The target is UPF0102 protein HEAR0176.

Target sequence: MRLPTFLKRPRTARQIVGQMGEDEALRYLQKQGLALIERNFRCKGGEIDLVMQDGDTLVFVEVRKRADKNHGGAAASVTPEKQKRLIVAAHIFLQRYKMPPACRFDVIAIDATEMNWLKNAIES

Starting minibinder sequence: MSAFDFYLMLLRLLFRIYRQQFGDGDEDEDEDDESEDADAEAEFFIDIILSQLRFLRRLNPNFRYRVRRYRRRGRRRIRVTLIR

The two are predicted to dock like this:
């Protein structure tokens, strides 16, 4: 019998587990040498889960979980609607730069036990 | 990837999405271009595309393009041609 059995966890802590997927992705990327610029950037028509810096390159990261629609899994390609929202958000985010940096789009795919980092995951 | 290459990729992705959602209709009229806010969304997307075109030209003066404006069912639309 484990001691946590008699400690009741708040339901809020369980709801935060979904947020922990993004937290785990952030920690993973930081261990890989990337620096966080901004989390959960939102604007009209778009959103970006993580904006990271990899050397001189700005990286727009979409974090996906296994429960995505159409069971395409976490490693599946980004849906057209999500792609549109990410592209719009990246455009608006970049307006803050006088001299825009080199950029890329990455996806962190999270399954129950694994995290896959897909570099340059959104291409023309 | 250089800034120019990324922004060119971004423009190509914007074109693909724009054509799929608001395109000329080599498809029949069953496409859902009458959804709520479709006009506002198309106008917003057009502004983004025009902004990217101007930005690419500032990064590379040899980058050239032509924009033709037209209407589809009374709604503003564009077509962009990249010039070598």

Every complex described here is a computed model, so both the structures and the binding outcomes are predictions rather than measurements.

## Step 1: I48T

The binder's Ile48, on helix 2, rests against the target's Val88 and His91. With threonine in its place, the modelled interface deteriorates, and the starting design remains the baseline. The variant cannot be placed reliably on the target, so its contacts are unknown. Probably a smaller side chain bearing a hydroxyl covers this part of the target helix less well.

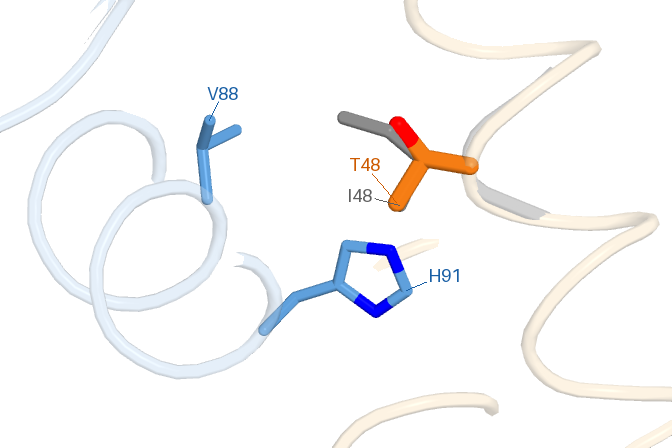
I48T laid onto the earlier design's pose near target Val88 and His91, with the old side chain gray, the new one orange and target residues blue. Here and below, any dashes link polar atoms that lie close in one sampled model; some don't hold up in repeat predictions, and the text doesn't count them.

## Step 2: F45W

This swap enlarges the ring of binder Phe45, which lies against target Lys84 and Val88. The prediction is essentially unchanged, so phenylalanine stays. Tryptophan meets the same partners, and farther along helix 2, Ser51 gains a hydrogen bond to target Gln95. There seems to be room for a larger ring, but no reward for it.

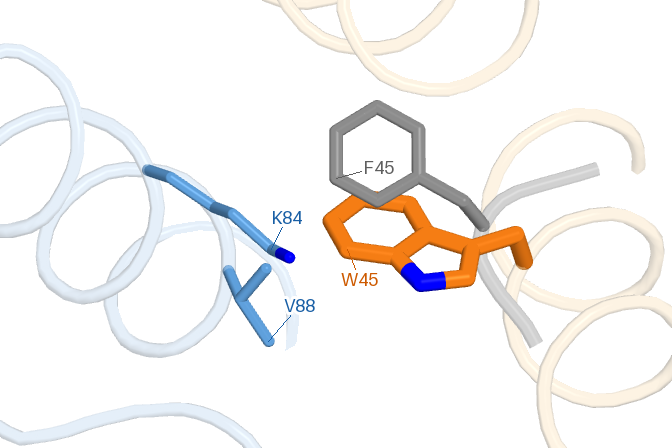
F45W beside target Lys84 and Val88.

## Step 3: F6Y

On helix 1, binder Phe6 sits against the target strand formed by Cys103, Arg104 and Phe105. Adding a hydroxyl is predicted to be harmless, though no help, and the baseline stands. Tyr6 keeps only Cys103, while binder Tyr7, Met9 and Ile17 pick up target Cys103, Ser124 and Ile87, respectively. Those additions may offset what the ring gives up.

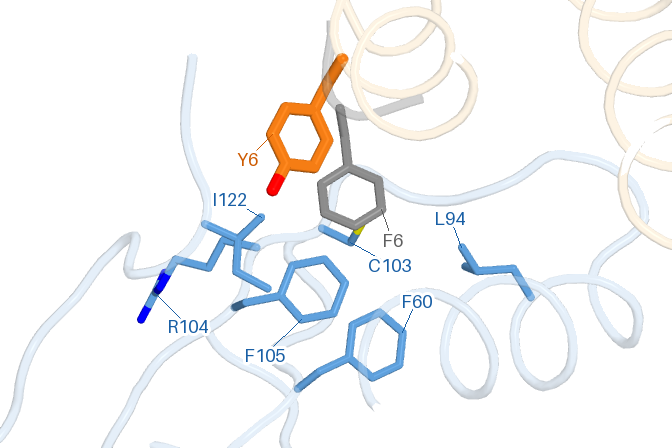
F6Y among target Phe60, Leu94, Cys103, Arg104, Phe105 and Ile122.

## Step 4: F6M

Here flexible methionine replaces the same Phe6 ring, next to target Cys103 through Phe105. The variant underperforms in silico and is set aside. Its position on the target is too uncertain to read contacts from. Since tyrosine is tolerated, the likely loss is the broad, flat aromatic face.

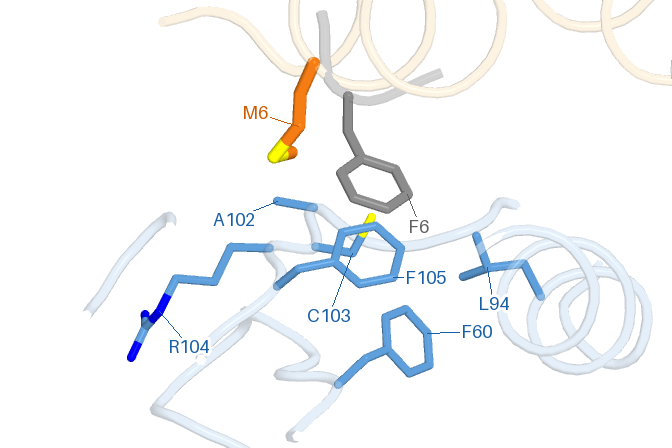
F6M with target Phe60, Leu94 and Ala102 through Phe105.

## Step 5: F6L

Leucine puts a branched hydrocarbon where binder Phe6 meets that target strand. The result is a poorer predicted binder, and Phe6 is retained. Again no dependable arrangement of the complex emerges. Leucine is strongly hydrophobic, which suggests that this site cares about shape and reach as well as the exclusion of water.

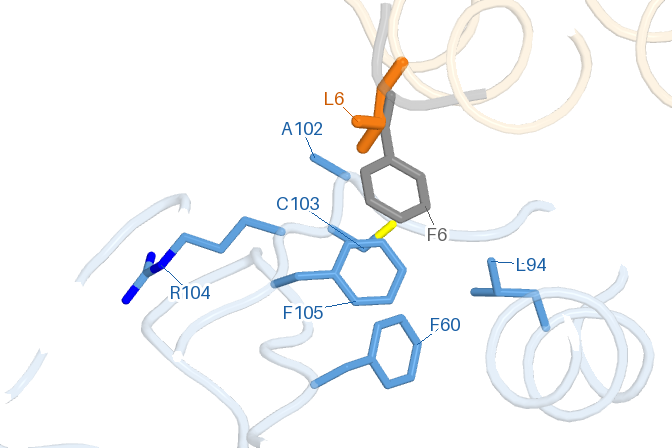
F6L near target Phe60, Leu94 and Ala102 through Phe105.

## Step 6: F44L

Binder Phe44, on helix 2, spans the target's loop residue Lys44 and helical Val88. Changing it to leucine leaves the design level with the baseline, and the swap is not carried forward. Leu44 still touches target Lys44 but no longer Val88, so neither that contact nor the ring appears essential.

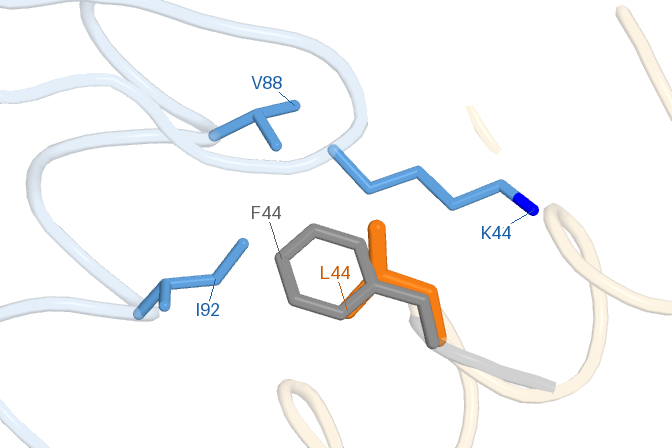
F44L, with the old binder laid onto the new pose, near target Lys44, Val88 and Ile92.

## Step 7: F45I

Isoleucine takes the place of binder Phe45 alongside target Lys84 and Val88. The modelled interface holds steady, and the baseline is kept. Ile45 only grazes Val88. That so much contact can go at no evident cost suggests the phenyl ring contributes little on balance.

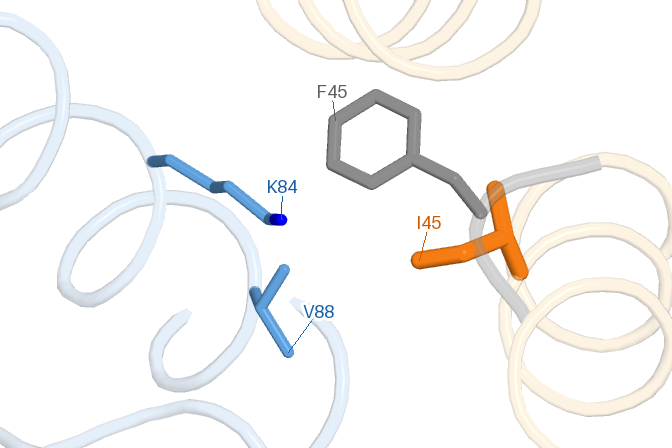
F45I next to target Lys84 and Val88.

## Step 8: M9F

Met9, on the binder's helix 1, contacts target Phe105 and Glu123. A phenylalanine here comes out behind in the prediction, so methionine remains. The ring lies along the target's C-terminal Ile122, Glu123 and Ser124 and misses Phe105. A rigid, bulky side chain may fit less comfortably beside this tail than a slender one.

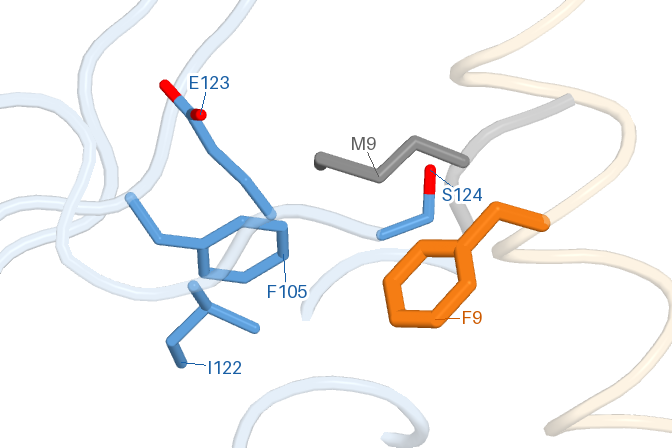
F9 replacing binder Met9 in swap M9F, beside target Phe105, Ile122, Glu123 and Ser124.

## Step 9: E41Q

Binder Glu41, on helix 2, forms a salt bridge with target Lys84, and glutamine keeps its size while removing the charge. The swap is predicted to be neutral and is not adopted. Gln41 loses the bridge and merely brushes target Lys44. Salt bridges open to solvent often yield little because water competes for both charges, which may be the case here.

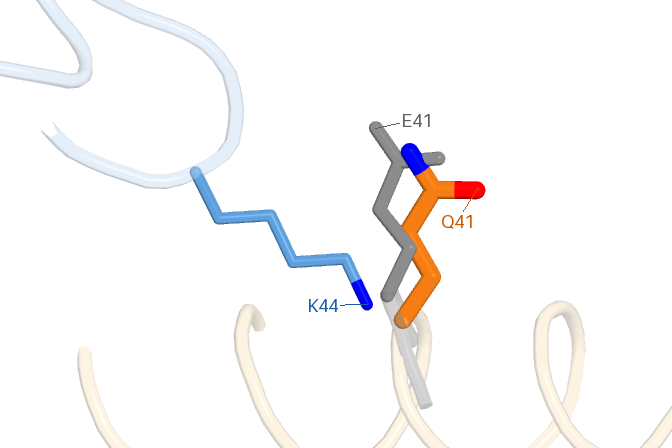
E41Q near target Lys44, with the old binder laid onto the new pose.

## Step 10: F6I

This step trades binder Phe6, against target Cys103, Arg104 and Phe105, for isoleucine, which branches close to the backbone. It is predicted to be harmful, and the baseline is unchanged. The model offers no trustworthy placement of the binder. Taken with methionine and leucine, the result implies that aliphatic bulk cannot stand in for the ring.

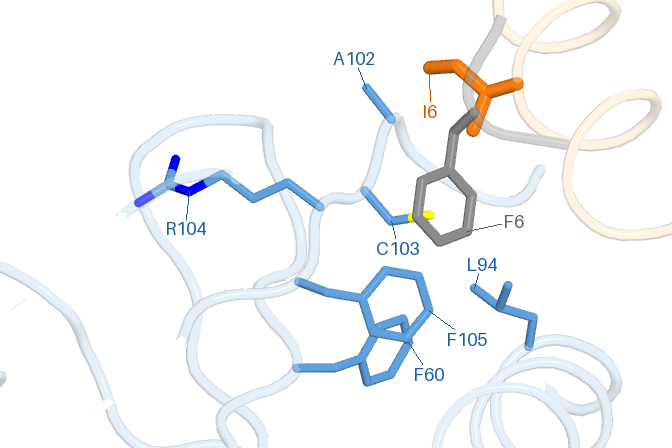
F6I among target Phe60, Leu94 and Ala102 through Phe105.

## Step 11: M9N

Short, polar asparagine replaces binder Met9, the neighbour of target Phe105 and Glu123. The two designs perform about equally in silico, and Met9 stays. Asn9 gives up those partners to touch and hydrogen-bond with target Ser124. A polar interaction with the tail apparently makes up for the lost packing.

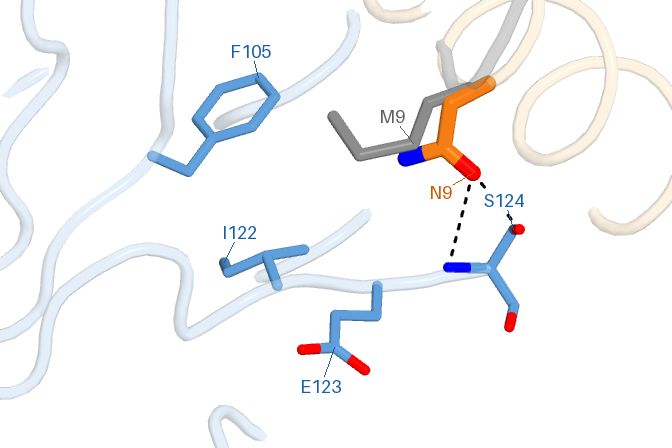
M9N with target Phe105 and Ile122 through Ser124.

## Step 12: F55E

Binder Phe55, on helix 2, leans on Pro100 in a target loop, and this swap turns it into a charged glutamate. The modelled interface improves greatly, and the variant becomes the baseline.

Glu55 itself makes no consistent contact with the target. The gains appear at the binder's N-terminal end: Ala3 now sits against Pro100, Phe6 reaches target Leu94, and Met1 forms a main-chain hydrogen bond with the backbone of target Cys103. One reading is that the bulky ring at position 55 keeps helix 1 from seating fully, whereas glutamate can turn toward water and leave Pro100 accessible.

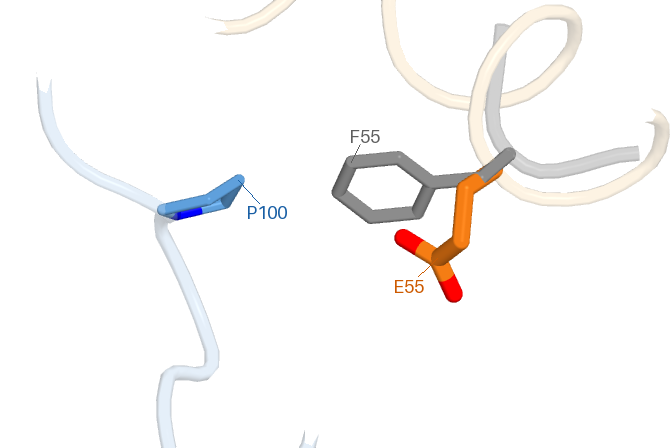
F55E beside target Pro100.

## Step 13: F6D

In the new baseline, binder Phe6 is surrounded by target Phe60, Leu94, Cys103, Arg104 and Phe105. Substituting aspartate gives a far poorer predicted binder, which is dropped.

Asp6 touches target Ala102 and Cys103 and hydrogen-bonds to the latter's backbone, but leaves the ring's other partners behind. The binder also loses the Met1 bond to Cys103, the Ala3 contact with Pro100 and a Ser51 hydrogen bond to target His91. Added packing by binder Leu10, Leu13 and Ile17 does not compensate. Vacating a hydrophobic pocket and setting a charge at its edge is the probable cost.

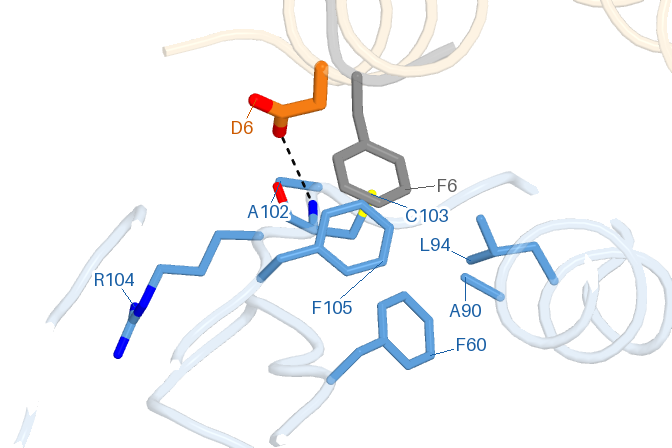
F6D among target Phe60, Ala90, Leu94 and Ala102 through Phe105.

## Step 14: F45M

Methionine, unbranched and flexible, replaces binder Phe45 against target Lys84 and Val88. This variant outperforms the baseline in silico, so F45M is carried forward with F55E.

Met45 keeps only Lys84. Elsewhere, binder Leu10 gains target His91 and binder Phe44 gains target Gly45. Less favorably, binder Gln52 loses its hydrogen bond to His91, and binder Glu41 approaches the similarly charged target Glu81. Methionine may follow the lysine's hydrocarbon stem and let the helices settle in a way the rings and isoleucine do not. Tryptophan and isoleucine were tested without F55E, however, so the comparison is imperfect.

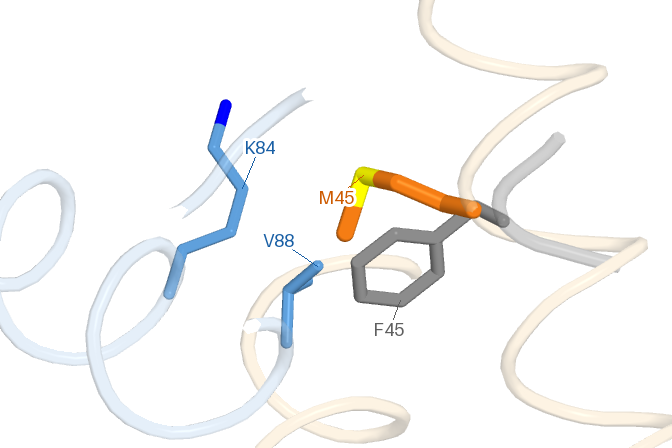
F45M alongside target Lys84 and Val88.

## Step 15: Q52I

Binder Gln52, on helix 2, now touches target His91 without a hydrogen bond, and isoleucine makes the position nonpolar. The variant comes out even in the prediction, leaving Gln52 in place. Ile52 still meets His91, which gains a hydrogen bond from binder Tyr7 but loses binder Leu10. The binder's Ile17 reaches target Pro80, while its Met9 and Ser51 let go of target Ser124 and Gln95, respectively. These exchanges seem to cancel.

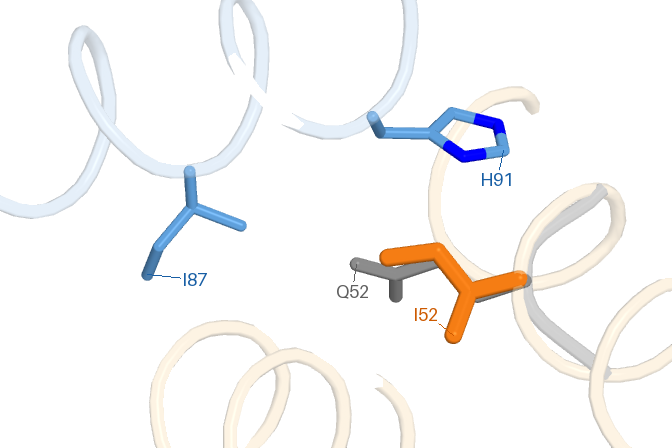
Q52I near target Ile87 and His91.

## Step 16: Y7F

This swap removes the hydroxyl from binder Tyr7, which lies on helix 1 against target His91, Leu94 and Pro100. Predicted binding is about the same, and the baseline keeps tyrosine. Phe7 retains all those partners, although binder Ser51 loses its hydrogen bond to target Gln95. The ring, more than the hydroxyl, probably does the work here.

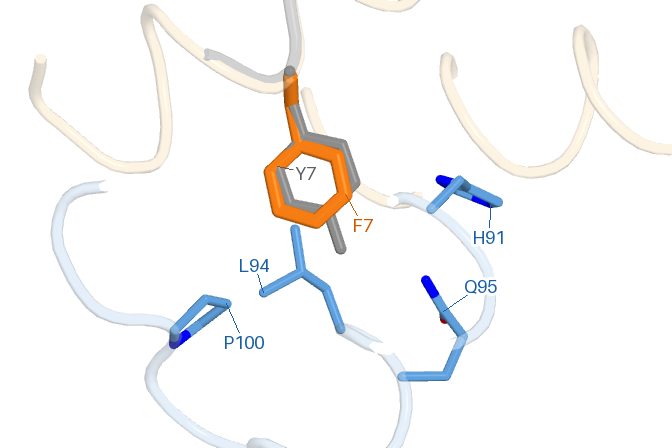
Y7F with target His91, Leu94, Gln95 and Pro100.

## Step 17: M9N

Asparagine returns on the current baseline, where binder Met9 contacts target Phe105, Glu123 and Ser124. Once more it is predicted to be harmless, without enough benefit to be kept. Asn9 touches Glu123 and hydrogen-bonds to Ser124 and to the target backbone at Ile122 and Ser124. Binder Met1, Leu13 and Ile17 add packing, while the Ser51 bond to target Gln95 disappears. The new hydrogen bonds may largely replace ones the tail would otherwise make with water.

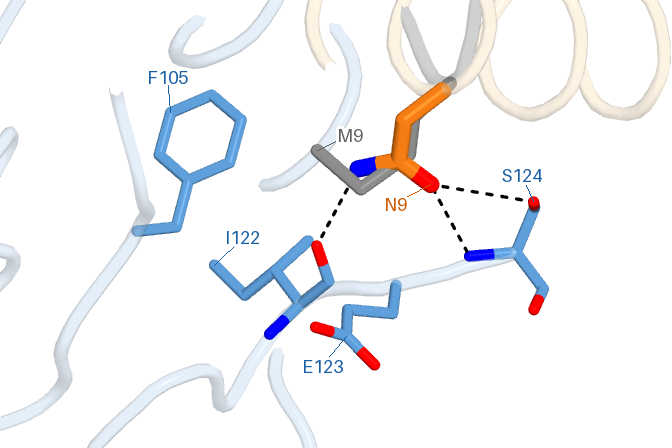
M9N beside target Phe105, Ile122, Glu123 and Ser124.

## Step 18: F44Y

Tyrosine adds a hydroxyl to binder Phe44, which now contacts target Lys44, Gly45 and Val88. The modelled interface neither improves nor deteriorates appreciably, and the baseline stands. Tyr44 stays against target Lys44 and Val88 and hydrogen-bonds to the lysine's backbone, but no longer touches Gly45. Together with the leucine result, this points to a permissive position.

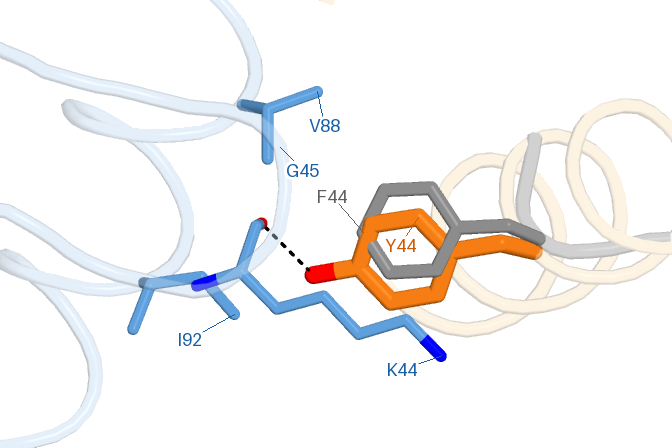
F44Y near target Lys44, Gly45, Val88 and Ile92.

## The overall best design

The best design carries F45M/F55E. It comes out far ahead of the start in the prediction, and its interface is modelled with confidence.

Final sequence: MSAFDFYLMLLRLLFRIYRQQFGDGDEDEDEDDESEDADAEAEFMIDIILSQLRELRRLNPNFRYRVRRYRRRGRRRIRVTLIR

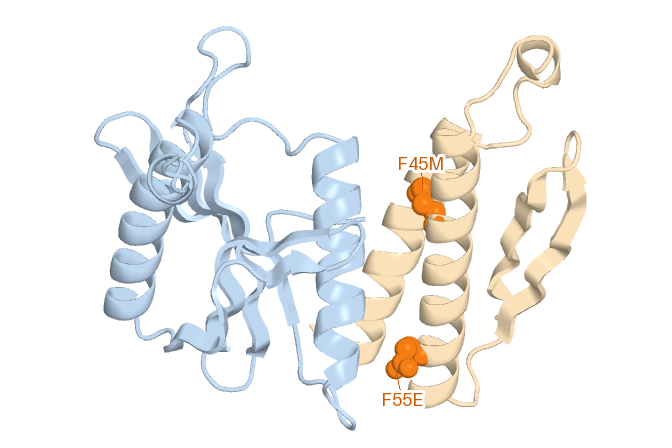
The whole final complex, with the target pale blue, the binder pale orange and the side chains changed by F45M/F55E as orange spheres.

## What this target wants from a binder

The predictions favor an aromatic ring at binder position 6, seated in the final model among target Phe60, Ala90, Leu94 and Cys103 through Phe105. Phenylalanine or tyrosine serves, while methionine, leucine, isoleucine and especially aspartate are best avoided. Next door, either ring at position 7 covers target His91, Leu94 and Pro100. Position 9 accepts methionine or asparagine beside the target's tail but disfavors phenylalanine. Binder Leu10, Leu13 and Leu14 gather around target Ile87, though no swap tests them.

On helix 2, the models prefer isoleucine to threonine at position 48, against target His91, and methionine to phenylalanine at position 45, against target Lys84. Positions 41, 44 and 52 tolerate the swaps tried, and extra side-chain hydrogen bonds bring no clear predicted gain by themselves. At position 55, glutamate is strongly favored over phenylalanine, plausibly because leaving target Pro100 free lets the binder's N-terminal end close against that loop and the adjoining strand.